# Reading an antibody interface on the archaeal transposase ISC1217

The starting design is an antibody Fv that sits across loops and helices of the archaeal transposase ISC1217. Every structure and binding outcome here is an in silico prediction, and none is measured.

Target sequence: MRLLIMEDYFYLLEACVRCYNACKEDFESTVRMISEARGLDPEFTKRVLLSLKERYGSTERYRRLRAQLPEEFPL

Starting design: VH: QVQLQQSGPRLVRPSQTLSLTCAISGDSVTNQYASWNWIRQSPSRGLEWLGYTWYIGGWQNDYAVSVKSRITVNPDTSRNQFTLQLNSVTPEDTALYYCARLTYRSYFDYWGQGTLVTVSS VL: QSALTQPASVSGSPGQSITISCTGTSSDIGGYTAVSWYQQHPDKAPKVLLYYVNKLASGVSSRFSGSKSGNTASLTISGLQAEDQADYHCSSYDPKTGMVFGGGTKLTVL

The predicted pose of the binder on its target:
């Protein structure tokens, strides 16, 4: 069993930013598109993304990426 | 390899709490790549997802709307198992109950053996 | 009532192909590719056949295939064999309600 590490979380956050930049859709649609592109359960994608603020919200990497997403995204 | 072994009573009286346990071997209840689910099956409703517990960014739970007010699914890391508690049962809760692992690829790959629970007086 | 609609039964002869449908809505089957199919023999737990519409689970015969169009997913079994006689269930993700299942289809091999 491999633990989820910081790079796994940021891999999906970076995918979220790229997907939003390409399509400009809401959070639910963005989660769906990421999940379909990577063959992931949408709940897995959503829960990893939603965990980022609590786990890594004080990091400069998080703040820089989060700033590229709409305020209404629940990240 | 992964095995899910169920235990619990098979007869429960109306208004009581149904409690079932699912013991995990070959994996950990804290596996972040899989959620630990309860699903029940009856002739009238078929398979019905009930809810999960899942260690991902902390412990997370989600429950089917139909039972959300009465259900709790809890992990037990020391025993590597998870439990179902369904409160205030009625005869409509009579069903074959399964525990199952849902992978991060969105399918149930391992199931327990099933526990037929009858709710009657 | 099941969230997803499947025919109650289908039948076929050995060697034939059969298809089982699973119809939902735009919020589940129509909106998501997280669709899976399970085979269940009498007195046994379900066993996954396909996930993500058309991906074979480990160890599953390529006689099983899947597709989706609009709000309907389909499971096709080619080269029907006696051992395929079982119940078949579809499942999909729904962001509002969680995982949903079809009512199941009994396949009889004549």
């Amino acid at each position: 069993m491999r633990l989820l590490i910081m790079e796994d979380y940021f891999y999906l956050l970076e995918a979220c930013v790229r997907c939003y930049n390409a399509c400009k859709e809401d959070f639910e649609s963005t989660v769906r598109m990421i999940s379909e592109a990577r063959g992931l359960d949408p709940e897995f994608t959503k829960r990893v993304l939603l965990s980022l603020k609590e786990r890594y919200g004080s990091t400069e990497r998080y703040r820089r990426l989060r700033a590229q997403l709409p305020e209404e995204f629940p990240l | 390899q992964v095995q899910l072994q169920q235990s619990g009573p098979r007869l429960v009286r109306p208004s009581q709490t149904l409690s079932l346990t699912c013991a995990i071997s070959g994996d950990s209840v804290t596996n972040q790549y899989a959620s630990w689910n309860w699903i029940r099956q009856s002739p009238s409703r078929g398979l019905e997802w009930l809810g999960y517990t899942w260690y991902i960014g902390g412990w997370q739970n989600d429950y089917a709307v139909s039972v959300k007010s009465r259900i709790t699914v809890n992990p037990d890391t020391s025993r590597n198992q998870f439990t179902l508690q369904l409160n205030s049962v009625t005869p409509e809760d009579t069903a074959l109950y399964y525990c199952a692992r849902l992978t991060y690829r969105s399918y149930f790959d391992y199931w327990g053996q099933g526990t037929l629970v009858t709710v009657s007086s | 009532q099941s969230a997803l609609t499947q025919p109650a039964s289908v039948s076929g002869s050995p060697g034939q192909s059969i298809t089982i449908s699973c119809t939902g809505t735009s919020s589940d089957i129509g909106g998501y590719t997280a669709v899976s199919w399970y085979q269940q023999h009498p007195d046994k737990a379900p066993k996954v056949l396909l996930y993500y519409v058309n991906k074979l689970a480990s160890g599953v015969s390529s006689r099983f295939s899947g597709s989706k169009s609009g709000n309907t997913a389909s499971l096709t079994i080619s080269g029907l064999q006696a051992e395929d006689q079982a119940d078949y269930h579809c499942s999909s993700y729904d962001p509002k309600t969680g995982m949903v299942f079809g009512g199941g289809t009994k396949l009889t091999v004549l």

Antibody residues carry VH or VL and are numbered sequentially along each chain; residues without a prefix belong to the target.

CDR-H1 lies against the target's N-terminal M1, R2 and L4, while CDR-H2 covers helical E43, F44 and R47. CDR-H3 follows the stretch from R38 to D41, hydrogen bonding to its backbone. VL meets E28, R32 and several residues from S35 to E43. This is our initial working design.

## VL T33N

Problem: VL T33 in CDR-L1 rests against E36. What happens with asparagine here?

Solution: VL T33N is predicted to be strongly deleterious. The mutant has no reliable bound pose, and the original contact does not explain so large an effect.

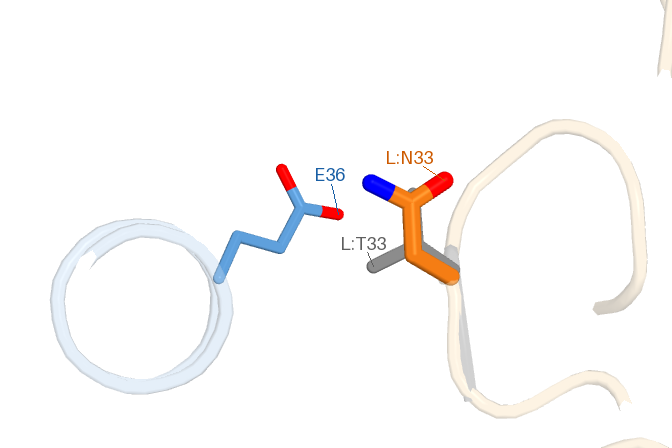
VL T33N near E36, overlaid on the earlier pose, with the old side chain gray, the new one orange and target residues blue. Throughout, dashed lines are the polar contacts of just the one model drawn; a bond that most other predictions lack is treated as absent in the text.

## VH Y52D

Problem: VH Y52 in CDR-H2 only grazes E43 and R47. How does aspartate fare?

Solution: Computed binding goes down sharply with VH Y52D, and no dependable complex emerges. Aspartate lacks tyrosine's reach, and its charge may be unwelcome near E43.

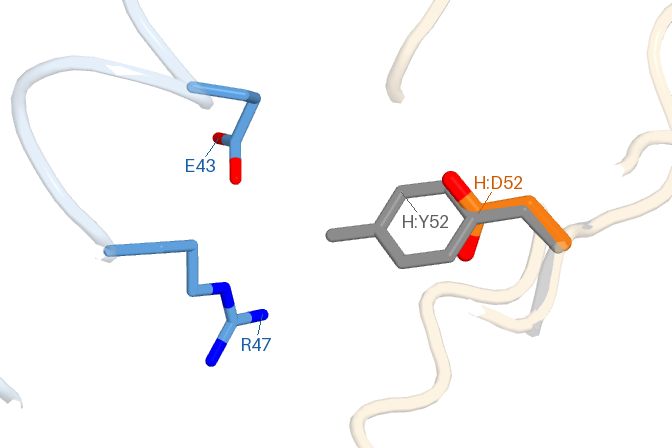
VH Y52D with E43 and R47, overlaid on the earlier pose.

## VH Q32K

Problem: VH Q32 in CDR-H1 lies against L4 and hydrogen bonds to its backbone. What does lysine do?

Solution: VH Q32K comes out far behind in the prediction, with its placement uncertain. A neutral amide probably suits this backbone and its hydrophobic side chain better than a charged amine does.

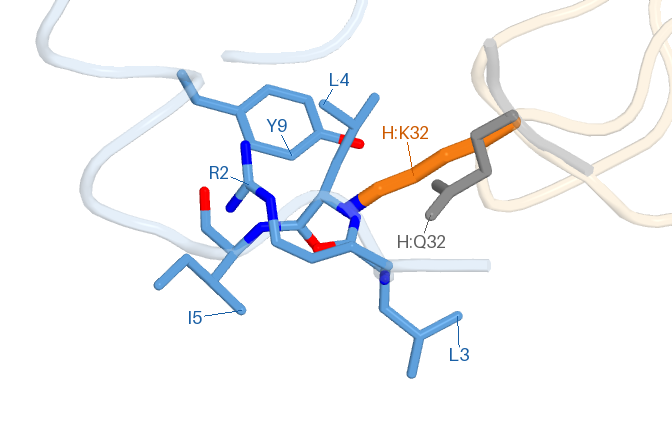
VH Q32K near R2, L3 and L4, overlaid on the earlier pose.

## VH S106M

Problem: VH S106 in CDR-H3 touches and hydrogen bonds to D41. What follows from methionine?

Solution: Predicted affinity is much lower for VH S106M, which finds no convincing pose. Methionine cannot donate serine's hydrogen bond and is probably too large for the space.

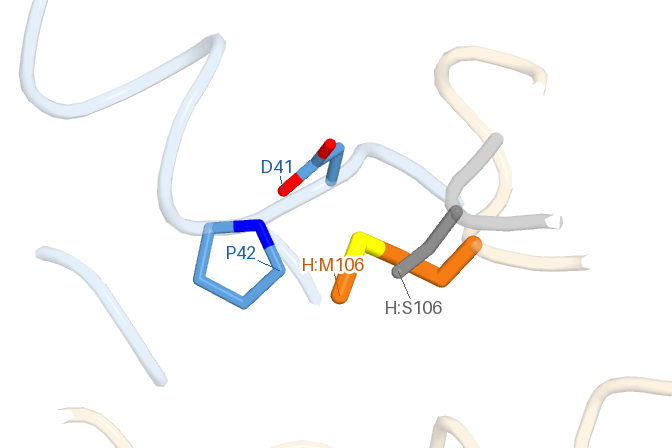
VH S106M beside D41 and P42.

## VL M99Y

Problem: VL M99 in CDR-L3 makes no lasting target contact. Does tyrosine change anything?

Solution: VL M99Y is predicted to be beneficial and joins the working design. Tyrosine packs against D41 and E43 and hydrogen bonds to D41, suggesting that its rigid ring delivers a hydroxyl to this acidic patch. Elsewhere, VH Y33 gains a hydrogen bond to the R2 backbone.

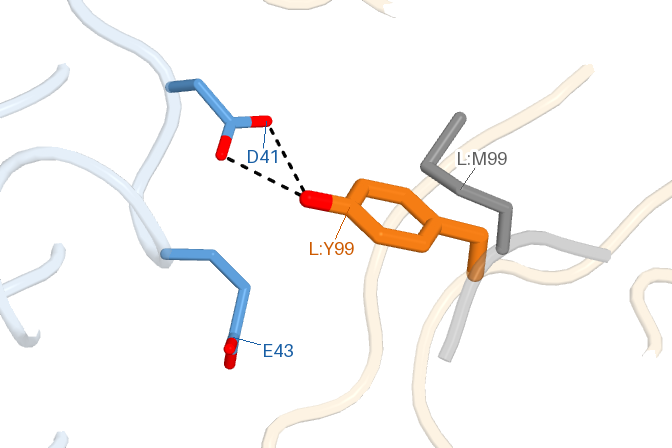
VL M99Y with D41 and E43.

## VH S106N

Problem: How does another hydrogen bond donor, asparagine, compare with VH S106?

Solution: VH S106N comes out behind in the prediction, so serine stays. Asparagine keeps both the hydrogen bond and the packing with D41, so the contacts alone do not explain the loss. Its extra bulk may be responsible.

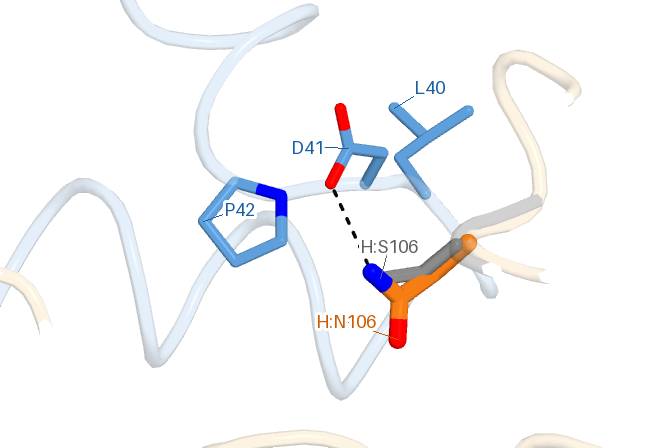
VH S106N beside L40, D41 and P42.

## VH S106H

Problem: And what about histidine, a polar ring, in place of VH S106?

Solution: VH S106H is predicted to be severely damaging. Where serine bonds to D41, the mutant offers no trustworthy pose. Crowding is the likely link among methionine, asparagine and histidine.

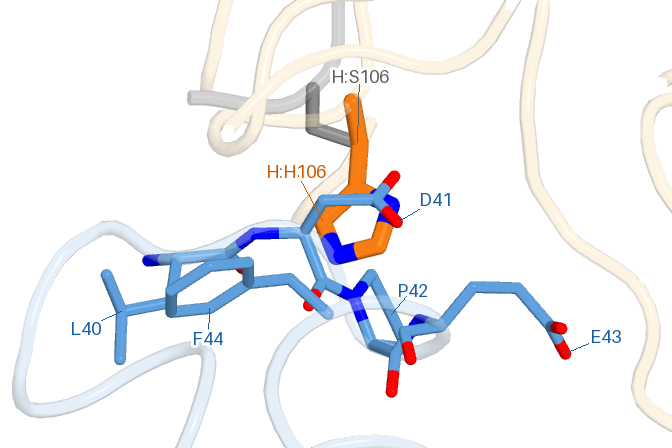
VH S106H with target residues L40 through F44, overlaid on the earlier pose.

## VL Y32R

Problem: VL Y32 in CDR-L1 leans on the target's R32. What does arginine bring?

Solution: VL Y32R is predicted to be neutral and is not kept. Arginine preserves that contact and adds packing and a salt bridge with E36. Repulsion from the target's R32, or the cost of shedding water, may cancel the gain.

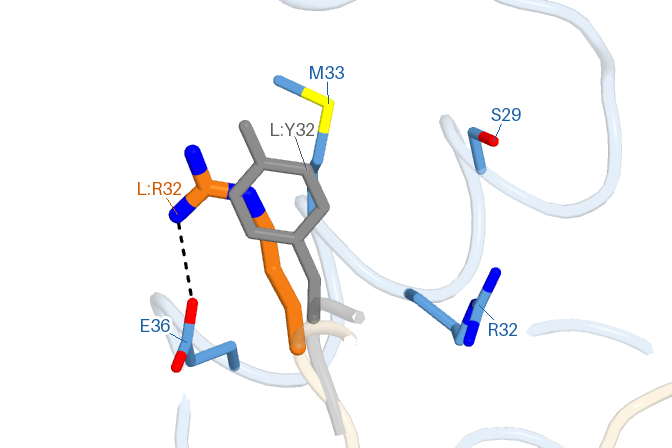
VL Y32R among target residues S29, R32, M33 and E36.

## VH L102M

Problem: VH L102 in CDR-H3 just brushes D41. What is the effect of methionine?

Solution: Computed binding is essentially unchanged by VH L102M, and leucine remains. Methionine is equally marginal at D41, although VH Y52 picks up packing against E43. Either hydrophobic residue seems to serve.

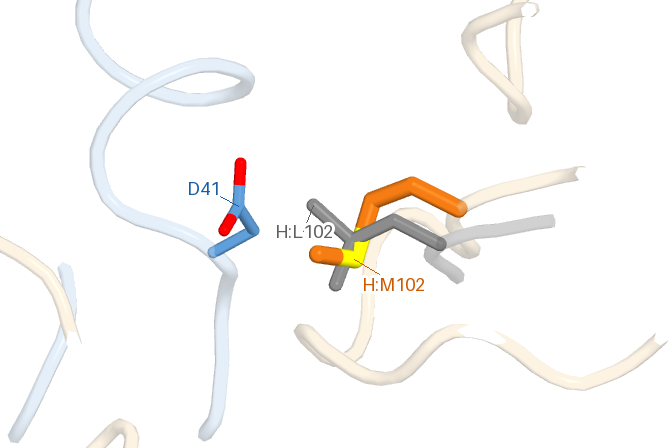
VH L102M next to D41.

## VH W54E

Problem: VH W54 in CDR-H2 spreads over E43, F44 and R47. How does glutamate fare?

Solution: VH W54E sends computed binding steeply down and leaves the pose unresolved. Glutamate could in principle pair with R47, but it gives up nonpolar surface and probably repels E43.

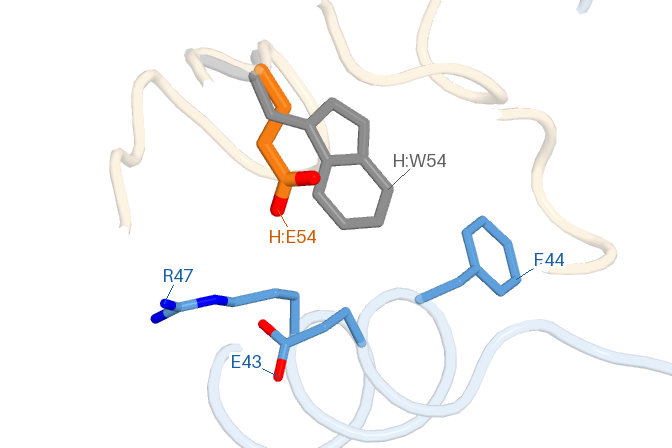
VH W54E with E43, F44 and R47, overlaid on the earlier pose.

## VL T33N in the VL M99Y background

Problem: With VL Y99 in place, VL T33 has no stable target contact. What does asparagine do in this setting?

Solution: Predicted affinity is higher with VL T33N, and the working design becomes VL T33N/M99Y. Asparagine packs against E36 and hydrogen bonds to it through its own backbone. The same mutation is strongly deleterious in the prediction for the starting design, so its effect depends on context. Perhaps VL Y99 steadies the complex enough for this contact to form.

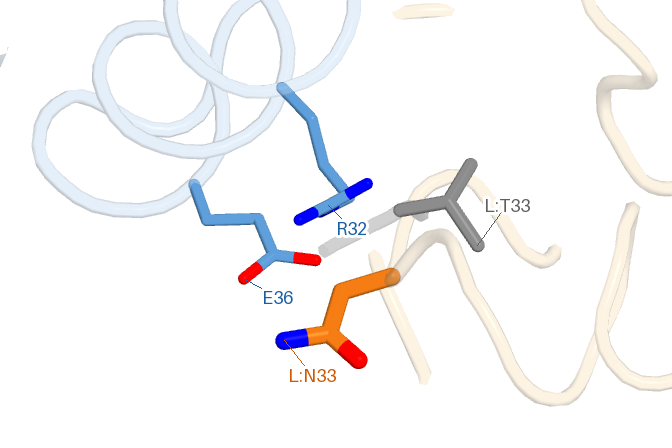
VL T33N with target residues R32 and E36.

## VL P95S

Problem: VL P95 in CDR-L3 sits against E28. What happens with serine?

Solution: VL P95S is predicted to be tolerated, with no clear gain, so proline stays. A hydrogen bond to E28 replaces the packing, and VL N33 gains one to E36. The new bonds may merely offset the lost packing and rigidity.

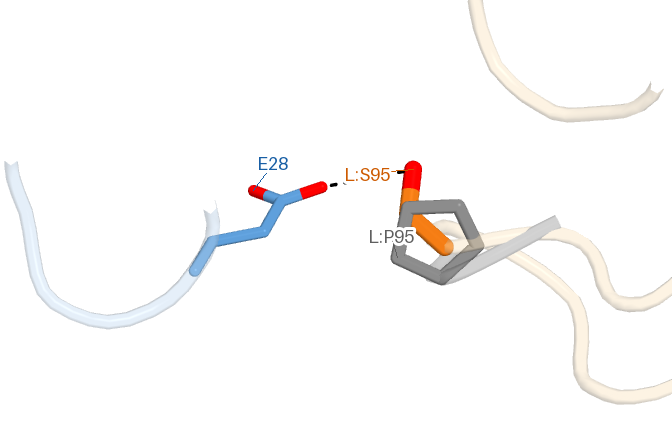
VL P95S beside E28.

## VL Y99H

Problem: How does a smaller aromatic donor, histidine, compare with VL Y99?

Solution: The prediction puts VL Y99H far behind. Histidine still hydrogen bonds to D41 but loses the packing against D41 and E43. Tyrosine's value therefore seems to depend on how its ring fills the site, beyond the bond alone.

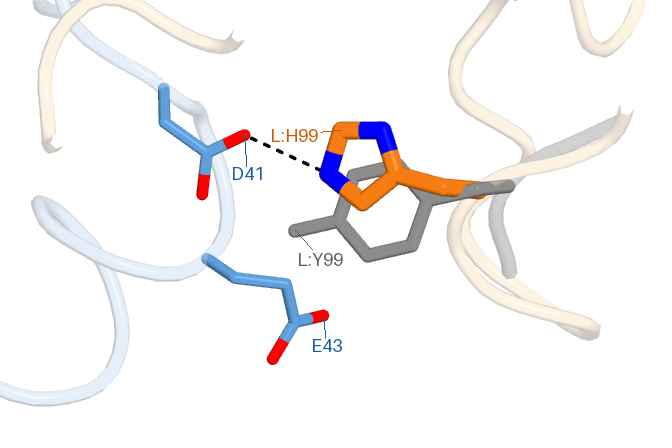
VL Y99H with D41 and E43.

## VH W54M

Problem: What happens when flexible, uncharged methionine replaces VH W54?

Solution: VH W54M is predicted to be advantageous and enters the working design. Of tryptophan's contacts with E43, F44 and R47, methionine keeps only R47, while VH Y52 now packs against E43. A slimmer side chain may let that neighbor settle in, without the charge that glutamate brings.

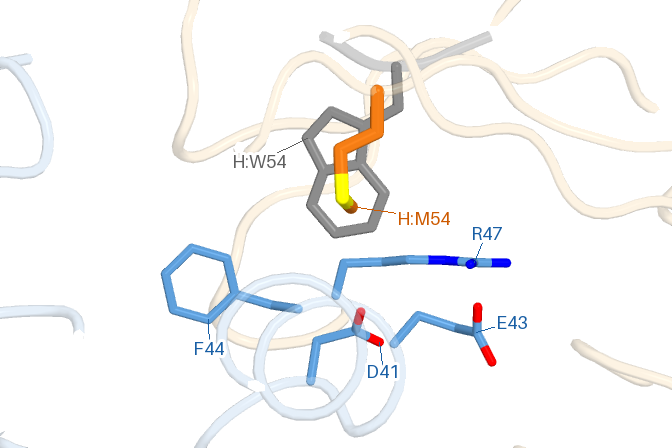
VH W54M with D41, E43, F44 and R47.

## VH Y33E

Problem: VH Y33 in CDR-H1 contacts M1, L4 and F44 and hydrogen bonds to the R2 backbone. What does glutamate do here?

Solution: Predicted affinity is far lower for VH Y33E, with no well-defined complex. Those three target side chains are hydrophobic and probably favor an aromatic ring over a carboxylate.

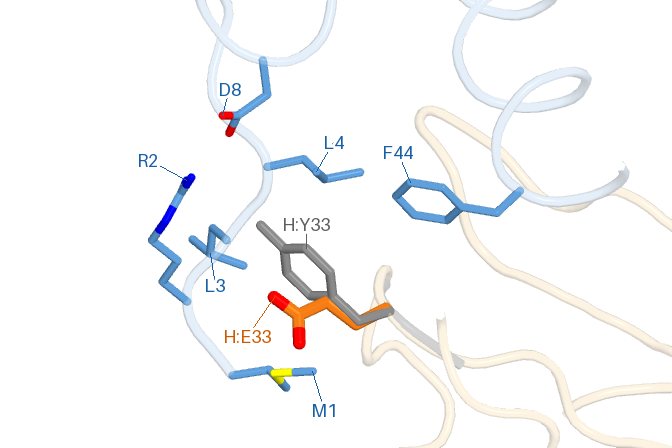
VH Y33E near M1, R2, L4 and F44, overlaid on the earlier pose.

## VH Y52F

Problem: VH Y52 now packs against E43 and hydrogen bonds to both E43 and R47. What follows from phenylalanine?

Solution: VH Y52F is predicted to be highly deleterious, and the mutant cannot be placed with confidence. Only the hydroxyl is removed, which suggests that its hydrogen bonds matter greatly in this working design.

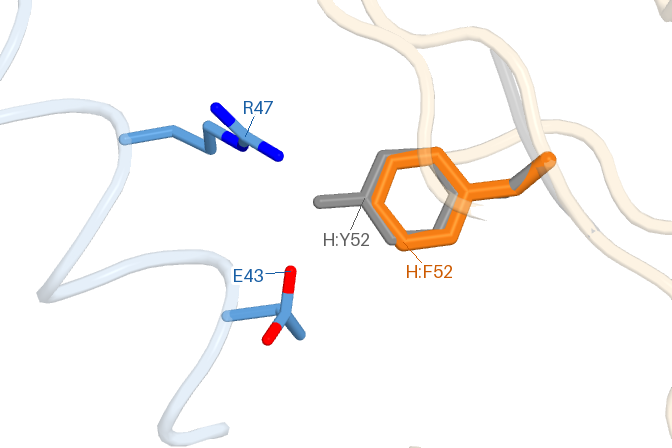
VH Y52F with E43 and R47, overlaid on the earlier pose.

## VH S106G

Problem: What happens when glycine removes the side chain of VH S106?

Solution: VH S106G comes out level in the prediction, and serine is retained. Glycine loses the hydrogen bond and scarcely reaches D41. Since asparagine keeps that bond yet falls behind, small size appears to matter more here than bonding.

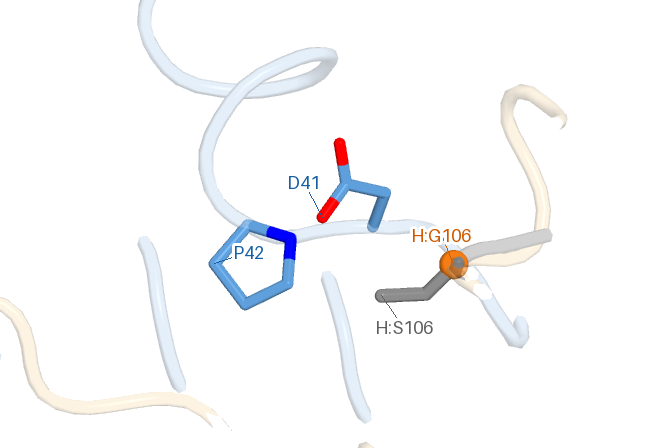
VH S106G beside D41 and P42.

## The resulting design

The best design combines VH W54M with VL T33N/M99Y. Its predicted affinity is much higher than that of the starting design, and its interface is modelled with confidence.

Final design: VH: QVQLQQSGPRLVRPSQTLSLTCAISGDSVTNQYASWNWIRQSPSRGLEWLGYTMYIGGWQNDYAVSVKSRITVNPDTSRNQFTLQLNSVTPEDTALYYCARLTYRSYFDYWGQGTLVTVSS VL: QSALTQPASVSGSPGQSITISCTGTSSDIGGYNAVSWYQQHPDKAPKVLLYYVNKLASGVSSRFSGSKSGNTASLTISGLQAEDQADYHCSSYDPKTGYVFGGGTKLTVL

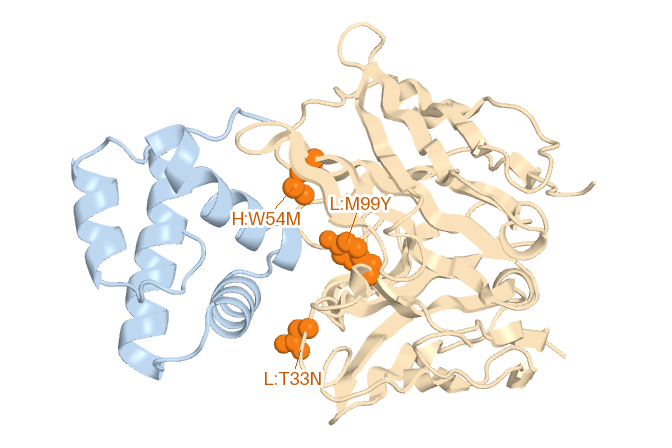
The whole final complex, with the target pale blue, the binder pale orange, and VH W54M and VL T33N/M99Y as orange spheres.

## What this target wants from a binder

The predictions favor tyrosines around D41, E43 and R47. VL Y99 and VH Y52 each combine packing with hydrogen bonding, and neither histidine at the former nor phenylalanine at the latter substitutes. At the target's N-terminus, they favor aromatic VH Y33 against M1, L4 and F44, and neutral VH Q32 at the L4 backbone. VH Y104, VH R105 and VL Y52 also bond to the target's backbone, though no mutant tests them.

Fit counts too. The predictions prefer methionine to tryptophan at VH 54, serine or glycine at VH 106, and asparagine facing E36 at VL 33 once VL Y99 is present. VL 32, VL 95 and VH 102 accept the substitutions tried, but an added salt bridge or hydrogen bond does not guarantee a gain.

The changes to avoid, by these predictions, are acidic residues at VH 33, VH 52 and VH 54, lysine at VH 32, and side chains larger than serine at VH 106.